A helical glutamate, which the starting nanobody reaches through both its side chain and its backbone, is the landmark of this site on the UspA domain protein from Alicyclobacillus.

Target sequence: MKHIVWAVDGSDCAWRAGDFARDFLEKWPEARLTAVFVHVPAVPTSEWTAEYAVQMEREAEKLAGELRGEIERRFAAFGPRVAFRVEHGAPAERIVRAADELGADLIVLGSHGKSTVDRLLMGSVSTAVLHRAKQAVLVVR

Starting nanobody: EVQLVESGGGVVQPGGSLRLSCVASRILSNMDIMAWYRQTPGNQRDWLATIFSDGSTNYADSVKGRFTVSRDNAKNTVYLQMNSLRPEDTALYYCRDSNRDYWGQGTLVTVSS

Numbering runs sequentially along each chain, not by an antibody scheme. The glutamate is target Glu101: binder Tyr37 and Trp47 rest against it, and binder Thr50 hydrogen-bonds to its backbone. The site extends along the helix to target Leu102 and across strands bearing Arg32, Arg85 and Glu87.

All structures and binding effects here are computed, and however plausible, none has been measured. Each design makes substitutions in the parent, the best binder so far, and is compared with it.

## Design 1: Thr50 and Ser98

We begin with Thr50 to Ser in CDR2 and Ser98 to Gly in CDR3. Thr50 bonds to the backbone of target Glu101, while Ser98 only grazes target Arg85.

The pair renders the binder far less sticky in the prediction, and no reliable pose emerges. Losing threonine's methyl group or loosening the loop with glycine could be responsible. The starting design remains the parent.

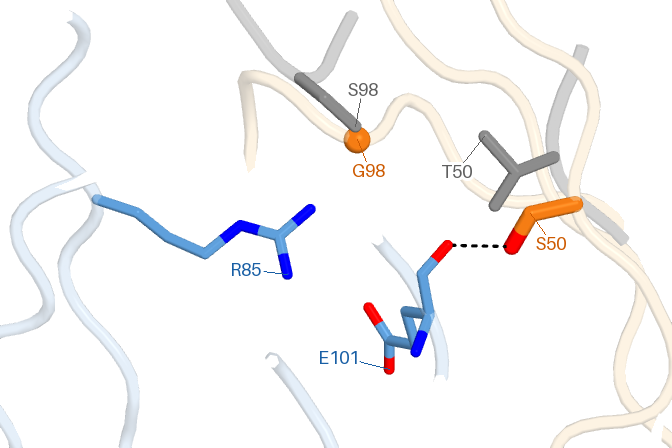
Thr50 to Ser and Ser98 to Gly near target Arg85 and Glu101, with old side chains gray, new ones orange and target residues blue. Only one of the repeated predictions is pictured each time, with dashes for its possible hydrogen bonds; the text goes by what most predictions agree on, which may be fewer bonds.

## Design 2: Ser98

Ser98 to Leu replaces the small polar residue brushing target Arg85 with a branched hydrocarbon.

In this variant, the predicted interaction is greatly weakened. With no dependable pose, contacts cannot tell us why leucine fares poorly in this parent. We leave it out.

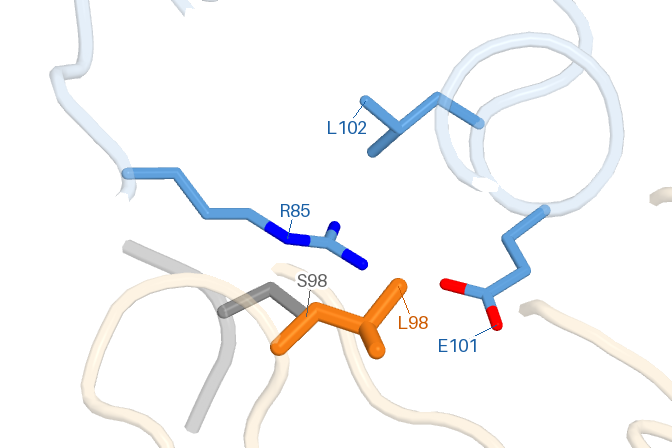
Ser98 to Leu beside target Arg85, Glu101 and Leu102.

## Design 3: Phe52, Ser53, Arg96 and Asn99

Next come Phe52 to Lys, Ser53 to Glu, Arg96 to Gln and Asn99 to Tyr. Phe52 lies against target Leu102, Ser53 hydrogen-bonds to target Arg32, and Asn99 skims target Ala83. Arg96 forms a salt bridge with target Glu87 while pressing against the like-charged Arg85.

For predicted binding, the combination is very harmful, and the binder's placement becomes uncertain. Several charges change at once, so no single substitution can be blamed. None is kept.

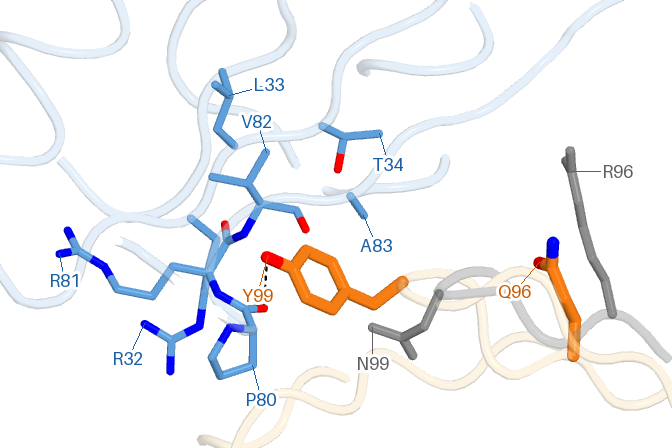
Asn99 to Tyr and Arg96 to Gln, shown with target Arg32, Thr34 and Ala83.

## Design 4: Arg96

Arg96 to Ala removes both the attraction to target Glu87 and the possible repulsion from target Arg85.

When alanine is introduced, the modelled complex is weaker and has no well-defined pose. Arginine's salt bridge and packing probably outweigh the cost of a positive neighbour, so Arg96 stays.

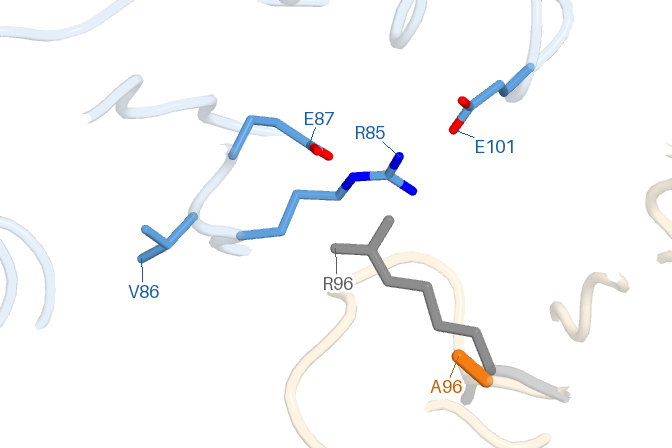
Arg96 to Ala, laid onto the parent's pose, near target Arg85, Glu87 and Glu101.

## Design 5: Ile33

Ile33 to Val shortens a CDR1 side chain that lightly touches target His3 and Arg32.

This renders the binder less sticky in the model. Valine brushes target Leu102 instead, and framework Gln44 loses its hydrogen bond to target Arg94. Such faint contacts explain little, though isoleucine may fill the space better. The parent is unchanged.

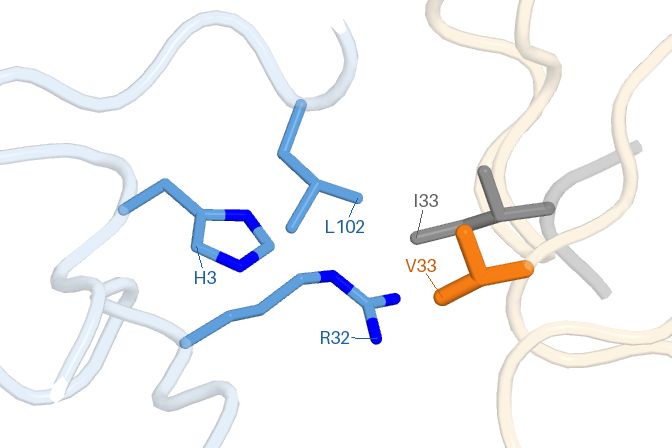
Ile33 to Val among target His3, Arg32 and Leu102.

## Design 6: Asn99

Asn99 to Met puts a flexible, nonpolar side chain in CDR3, where asparagine has only a glancing contact with target Ala83.

In the Met99 variant, the predicted interaction is strengthened. Methionine settles against target His3 and Arg32, and the pose shifts. Binder Trp47 gains packing with target Arg97 and Asp100, and binder Phe52 with target Gly103, while binder Tyr37 and Ser53 lose their hydrogen bonds to target Arg85 and Arg32, respectively.

The wider packing plausibly outweighs those losses: even charged residues offer hydrocarbon surface for methionine to cover. This design becomes the parent.

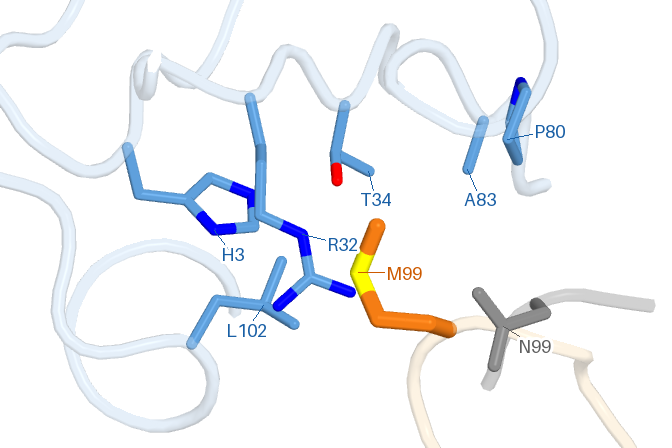
Asn99 to Met near target His3, Arg32, Thr34 and Ala83.

## Design 7: Asn58 and Arg96

Asn58 to Tyr is paired with Arg96 to Lys. Asn58, in CDR2, hydrogen-bonds to the backbone of target Asp100. Arg96 now forms salt bridges with target Glu87 and Glu101.

For computed binding, the pair is severely harmful, leaving no trustworthy pose. Tyrosine may be too long for the backbone bond, or lysine may be unable to span the glutamates as arginine's broad tip does. We keep neither.

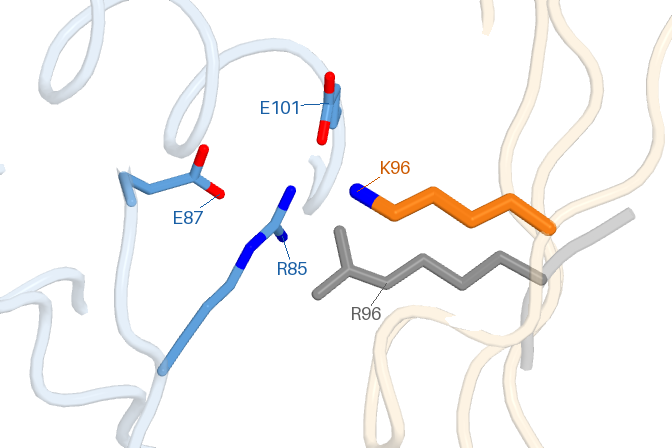
Arg96 to Lys among target Arg85, Glu87 and Glu101.

## Design 8: Phe52, Asn58, Arg96 and Ser98

This design combines Phe52 to Met, Asn58 to Tyr, Arg96 to Ser and Ser98 to Ile. Phe52 covers target Leu102 and Gly103, Asn58 holds the Asp100 backbone, and Arg96 bridges the glutamates. In this parent, Ser98 hydrogen-bonds to target Glu101 and, through a backbone bond, to target Arg85.

When these are introduced, the predicted complex is much weaker and its geometry unresolved. Removing so many polar groups together is a likely cause. The parent stands.

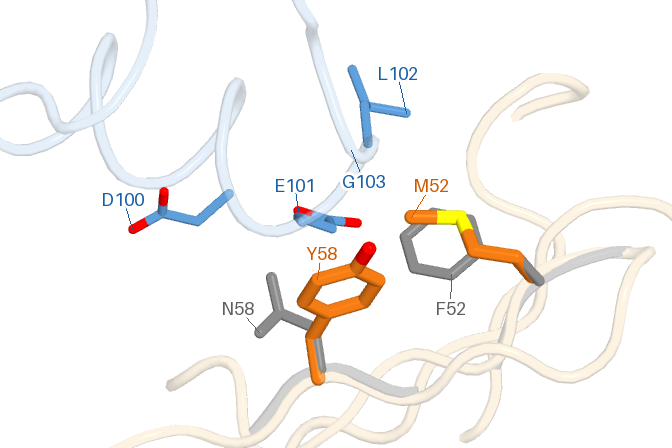
Phe52 to Met and Asn58 to Tyr, laid onto the parent's pose, along target Asp100 to Gly103.

## Design 9: Asp32

Asp32 to Glu lengthens the CDR1 residue that forms a salt bridge with target Arg32.

The substitution renders the binder less sticky by prediction. Glutamate keeps the salt bridge and even adds packing against that arginine, so the contacts do not account for the result. Perhaps the longer chain costs more to immobilize. Asp32 is retained.

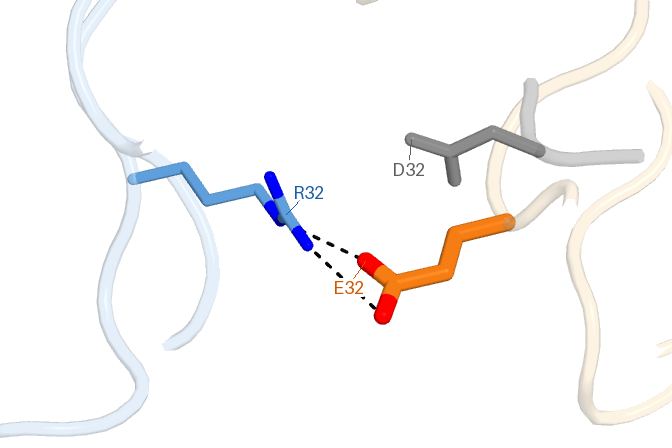
Asp32 to Glu facing target Arg32.

## Design 10: Arg96 and Ser98

Arg96 to Leu and Ser98 to Ala make nonpolar a pair of CDR3 residues that both engage target Glu101. Arg96 also reaches target Glu87.

In this variant, the modelled interaction is sharply weakened, with no convincing pose. Neither new side chain can bond to a carboxylate, which may leave the glutamates short of partners. Both substitutions are dropped.

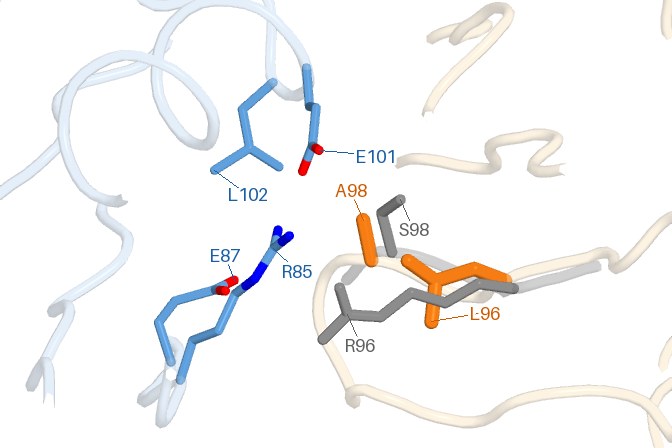
Arg96 to Leu and Ser98 to Ala near target Arg85, Glu87, Glu101 and Leu102.

## Design 11: Asp32

Asp32 to Pro exchanges the acidic partner of target Arg32 for a rigid, uncharged ring.

For predicted binding, proline is very harmful, and the binder finds no clear placement. Losing the salt bridge and constraining the CDR1 backbone could both contribute. The parent keeps its aspartate.

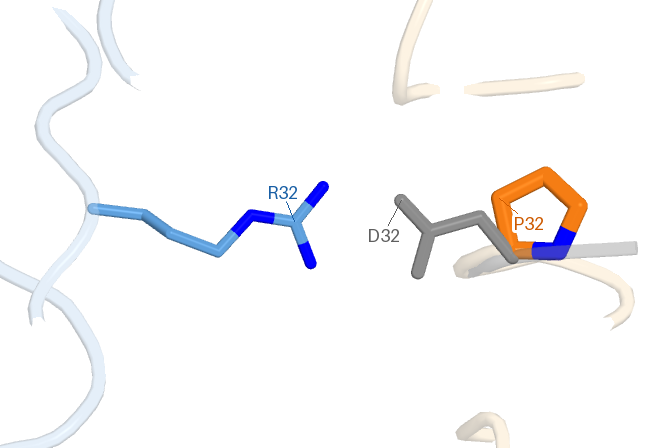
Asp32 to Pro, laid onto the parent's pose, beside target Arg32.

## Design 12: Ile33, Phe52, Arg96 and Ser98

Here we have Ile33 to Phe, Phe52 to Asn, Arg96 to Tyr and Ser98 to Gly. Ile33 grazes target His3, Arg32, Glu101 and Leu102, and Phe52 rests on target Leu102 and Gly103. Arg96 and Ser98 both bond to target Glu101.

When this set is introduced, the computed complex is far weaker and lacks a credible pose. The loss of Arg96 is a suspect, given the alanine result, but the other changes may contribute. None goes forward.

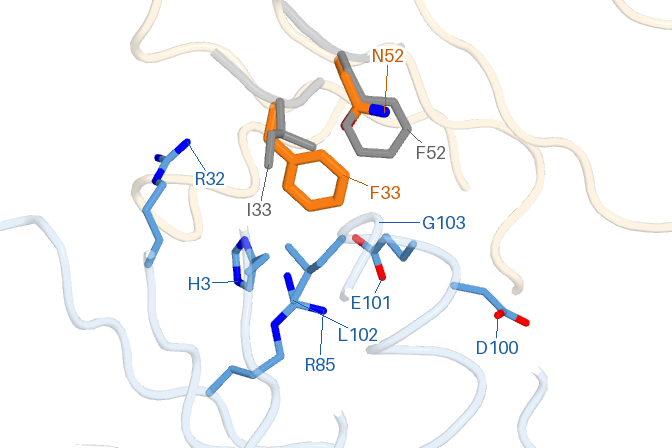
Ile33 to Phe and Phe52 to Asn, laid onto the parent's pose, near target His3, Arg32, Glu101 and Leu102.

## Design 13: Phe52 and Met99

Phe52 to Trp enlarges the ring over target Leu102 and Gly103. Met99 to Gln makes polar the side chain lying against target His3 and Arg32.

Together they render the binder less sticky in the model. The pose moves: Trp52 contacts target His3, Arg32 and Leu102, while Gln99 lies against target Arg68. Binder Asp54 gains a salt bridge with target Arg32, but binder Trp47 leaves target Arg97 and Asp100, and binder Gln44 releases target Arg94.

The larger ring may claim the space methionine occupied, or glutamine may suit it poorly. We stay with the parent.

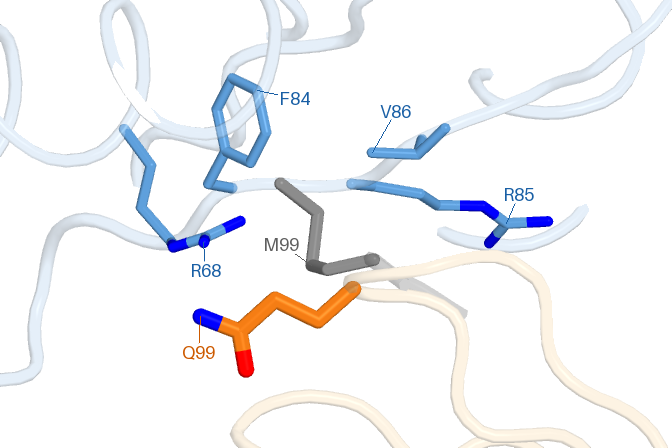
Met99 to Gln, with the parent laid onto the new pose, near target Arg68, Phe84 and Arg85.

## Design 14: Phe52 and Ser98

Phe52 to Lys comes with Ser98 to Leu. The phenyl ring sits on target Leu102 and Gly103, and the serine residue bonds to target Arg85 and Glu101.

In this variant, the predicted interaction is strengthened. Lys52 hydrogen-bonds to the backbone of target Leu102 and Gly103, and Leu98 packs against Leu102. Binder Trp47 loses contact with target Arg97, as does binder Met99 with target His3.

Exposed carbonyls at the end of a helix suit lysine's positive tip, and leucine may supply the nonpolar cover the ring gave. Leu98 alone fared badly in the starting design, so its value appears to depend on Lys52, Met99 or both. This design becomes the parent.

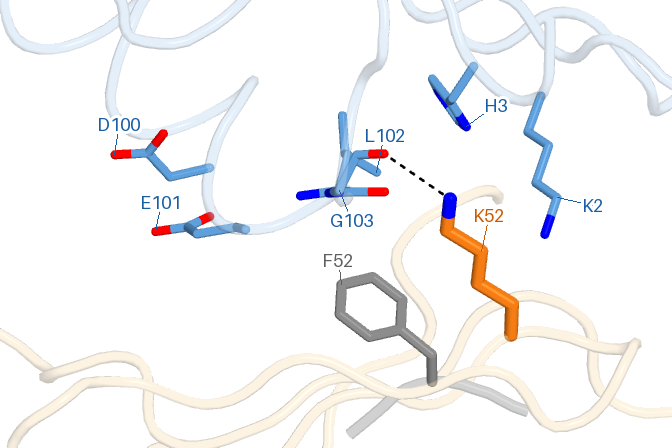
Phe52 to Lys near target His3, Leu102 and Gly103.

## Design 15: Leu28, Asn30, Thr57 and Leu98

The substitutions are Leu28 to Phe and Asn30 to Asp in CDR1, Thr57 to Lys in CDR2, and Leu98 to Trp in CDR3. Only Leu98 has a steady target contact, with Leu102.

For predicted binding, the set is beneficial. Trp98 spreads across target Arg85, Ala98, Glu101 and Leu102 and hydrogen-bonds to Glu101, while the other new residues make no lasting contact. Binder Ile33 now packs against target Leu102 and binder Met99 against target Thr34. Lys52 trades its bond to target Gly103 for one to His3, and Gln44 loses its bond to target Arg94.

Tryptophan offers both leucine's nonpolar character and serine's ability to donate a hydrogen bond. That makes it a plausible contributor, although no variant isolates it. All four substitutions are kept.

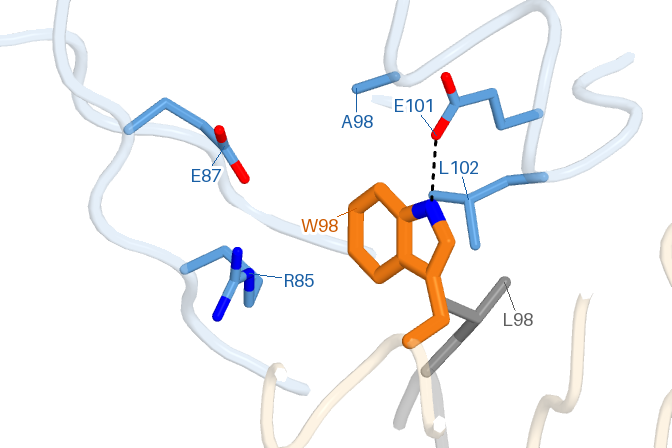
Leu98 to Trp among target Arg85, Glu87, Ala98, Glu101 and Leu102.

## What this target wants

Design 15 is the best overall, with a confidently modelled interface and far stronger predicted binding than the start. It carries Phe28, Asp30, Lys52, Lys57, Trp98 and Met99.

Final nanobody: EVQLVESGGGVVQPGGSLRLSCVASRIFSDMDIMAWYRQTPGNQRDWLATIKSDGSKNYADSVKGRFTVSRDNAKNTVYLQMNSLRPEDTALYYCRDWMRDYWGQGTLVTVSS

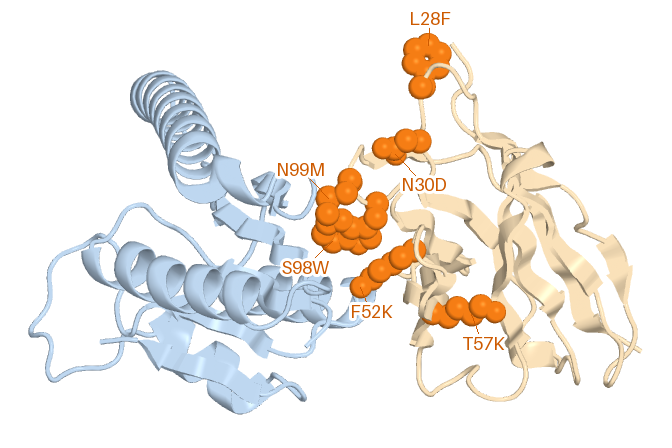
The final complex, with the target pale blue, the binder pale orange and side chains that differ from the start as orange spheres.

The predictions favor surrounding target Glu101 and the end of its helix. Binder Tyr37, Trp47 and Trp98 supply aromatic packing, Arg96 supplies a salt bridge, and Thr50, Lys52 and Asn58 offer hydrogen bonds to the target backbone.

Nearby, they favor nonpolar cover: binder Ile33 and Trp98 over target Leu102, and a flexible Met99 on the strands at target Thr34, Ala83 and Arg85. Charge pairs complete the interface, with binder Asp32 meeting target Arg32 and framework Asp61 meeting target Lys134.

They disfavor glutamate or proline at binder position 32 and valine at 33. Every design replacing Arg96 fares worse, though only alanine is tested alone, and the evidence against changing Thr50 or Asn58 comes solely from combinations. A larger side chain at binder position 98 is favored only in designs that also carry Lys52 and Met99.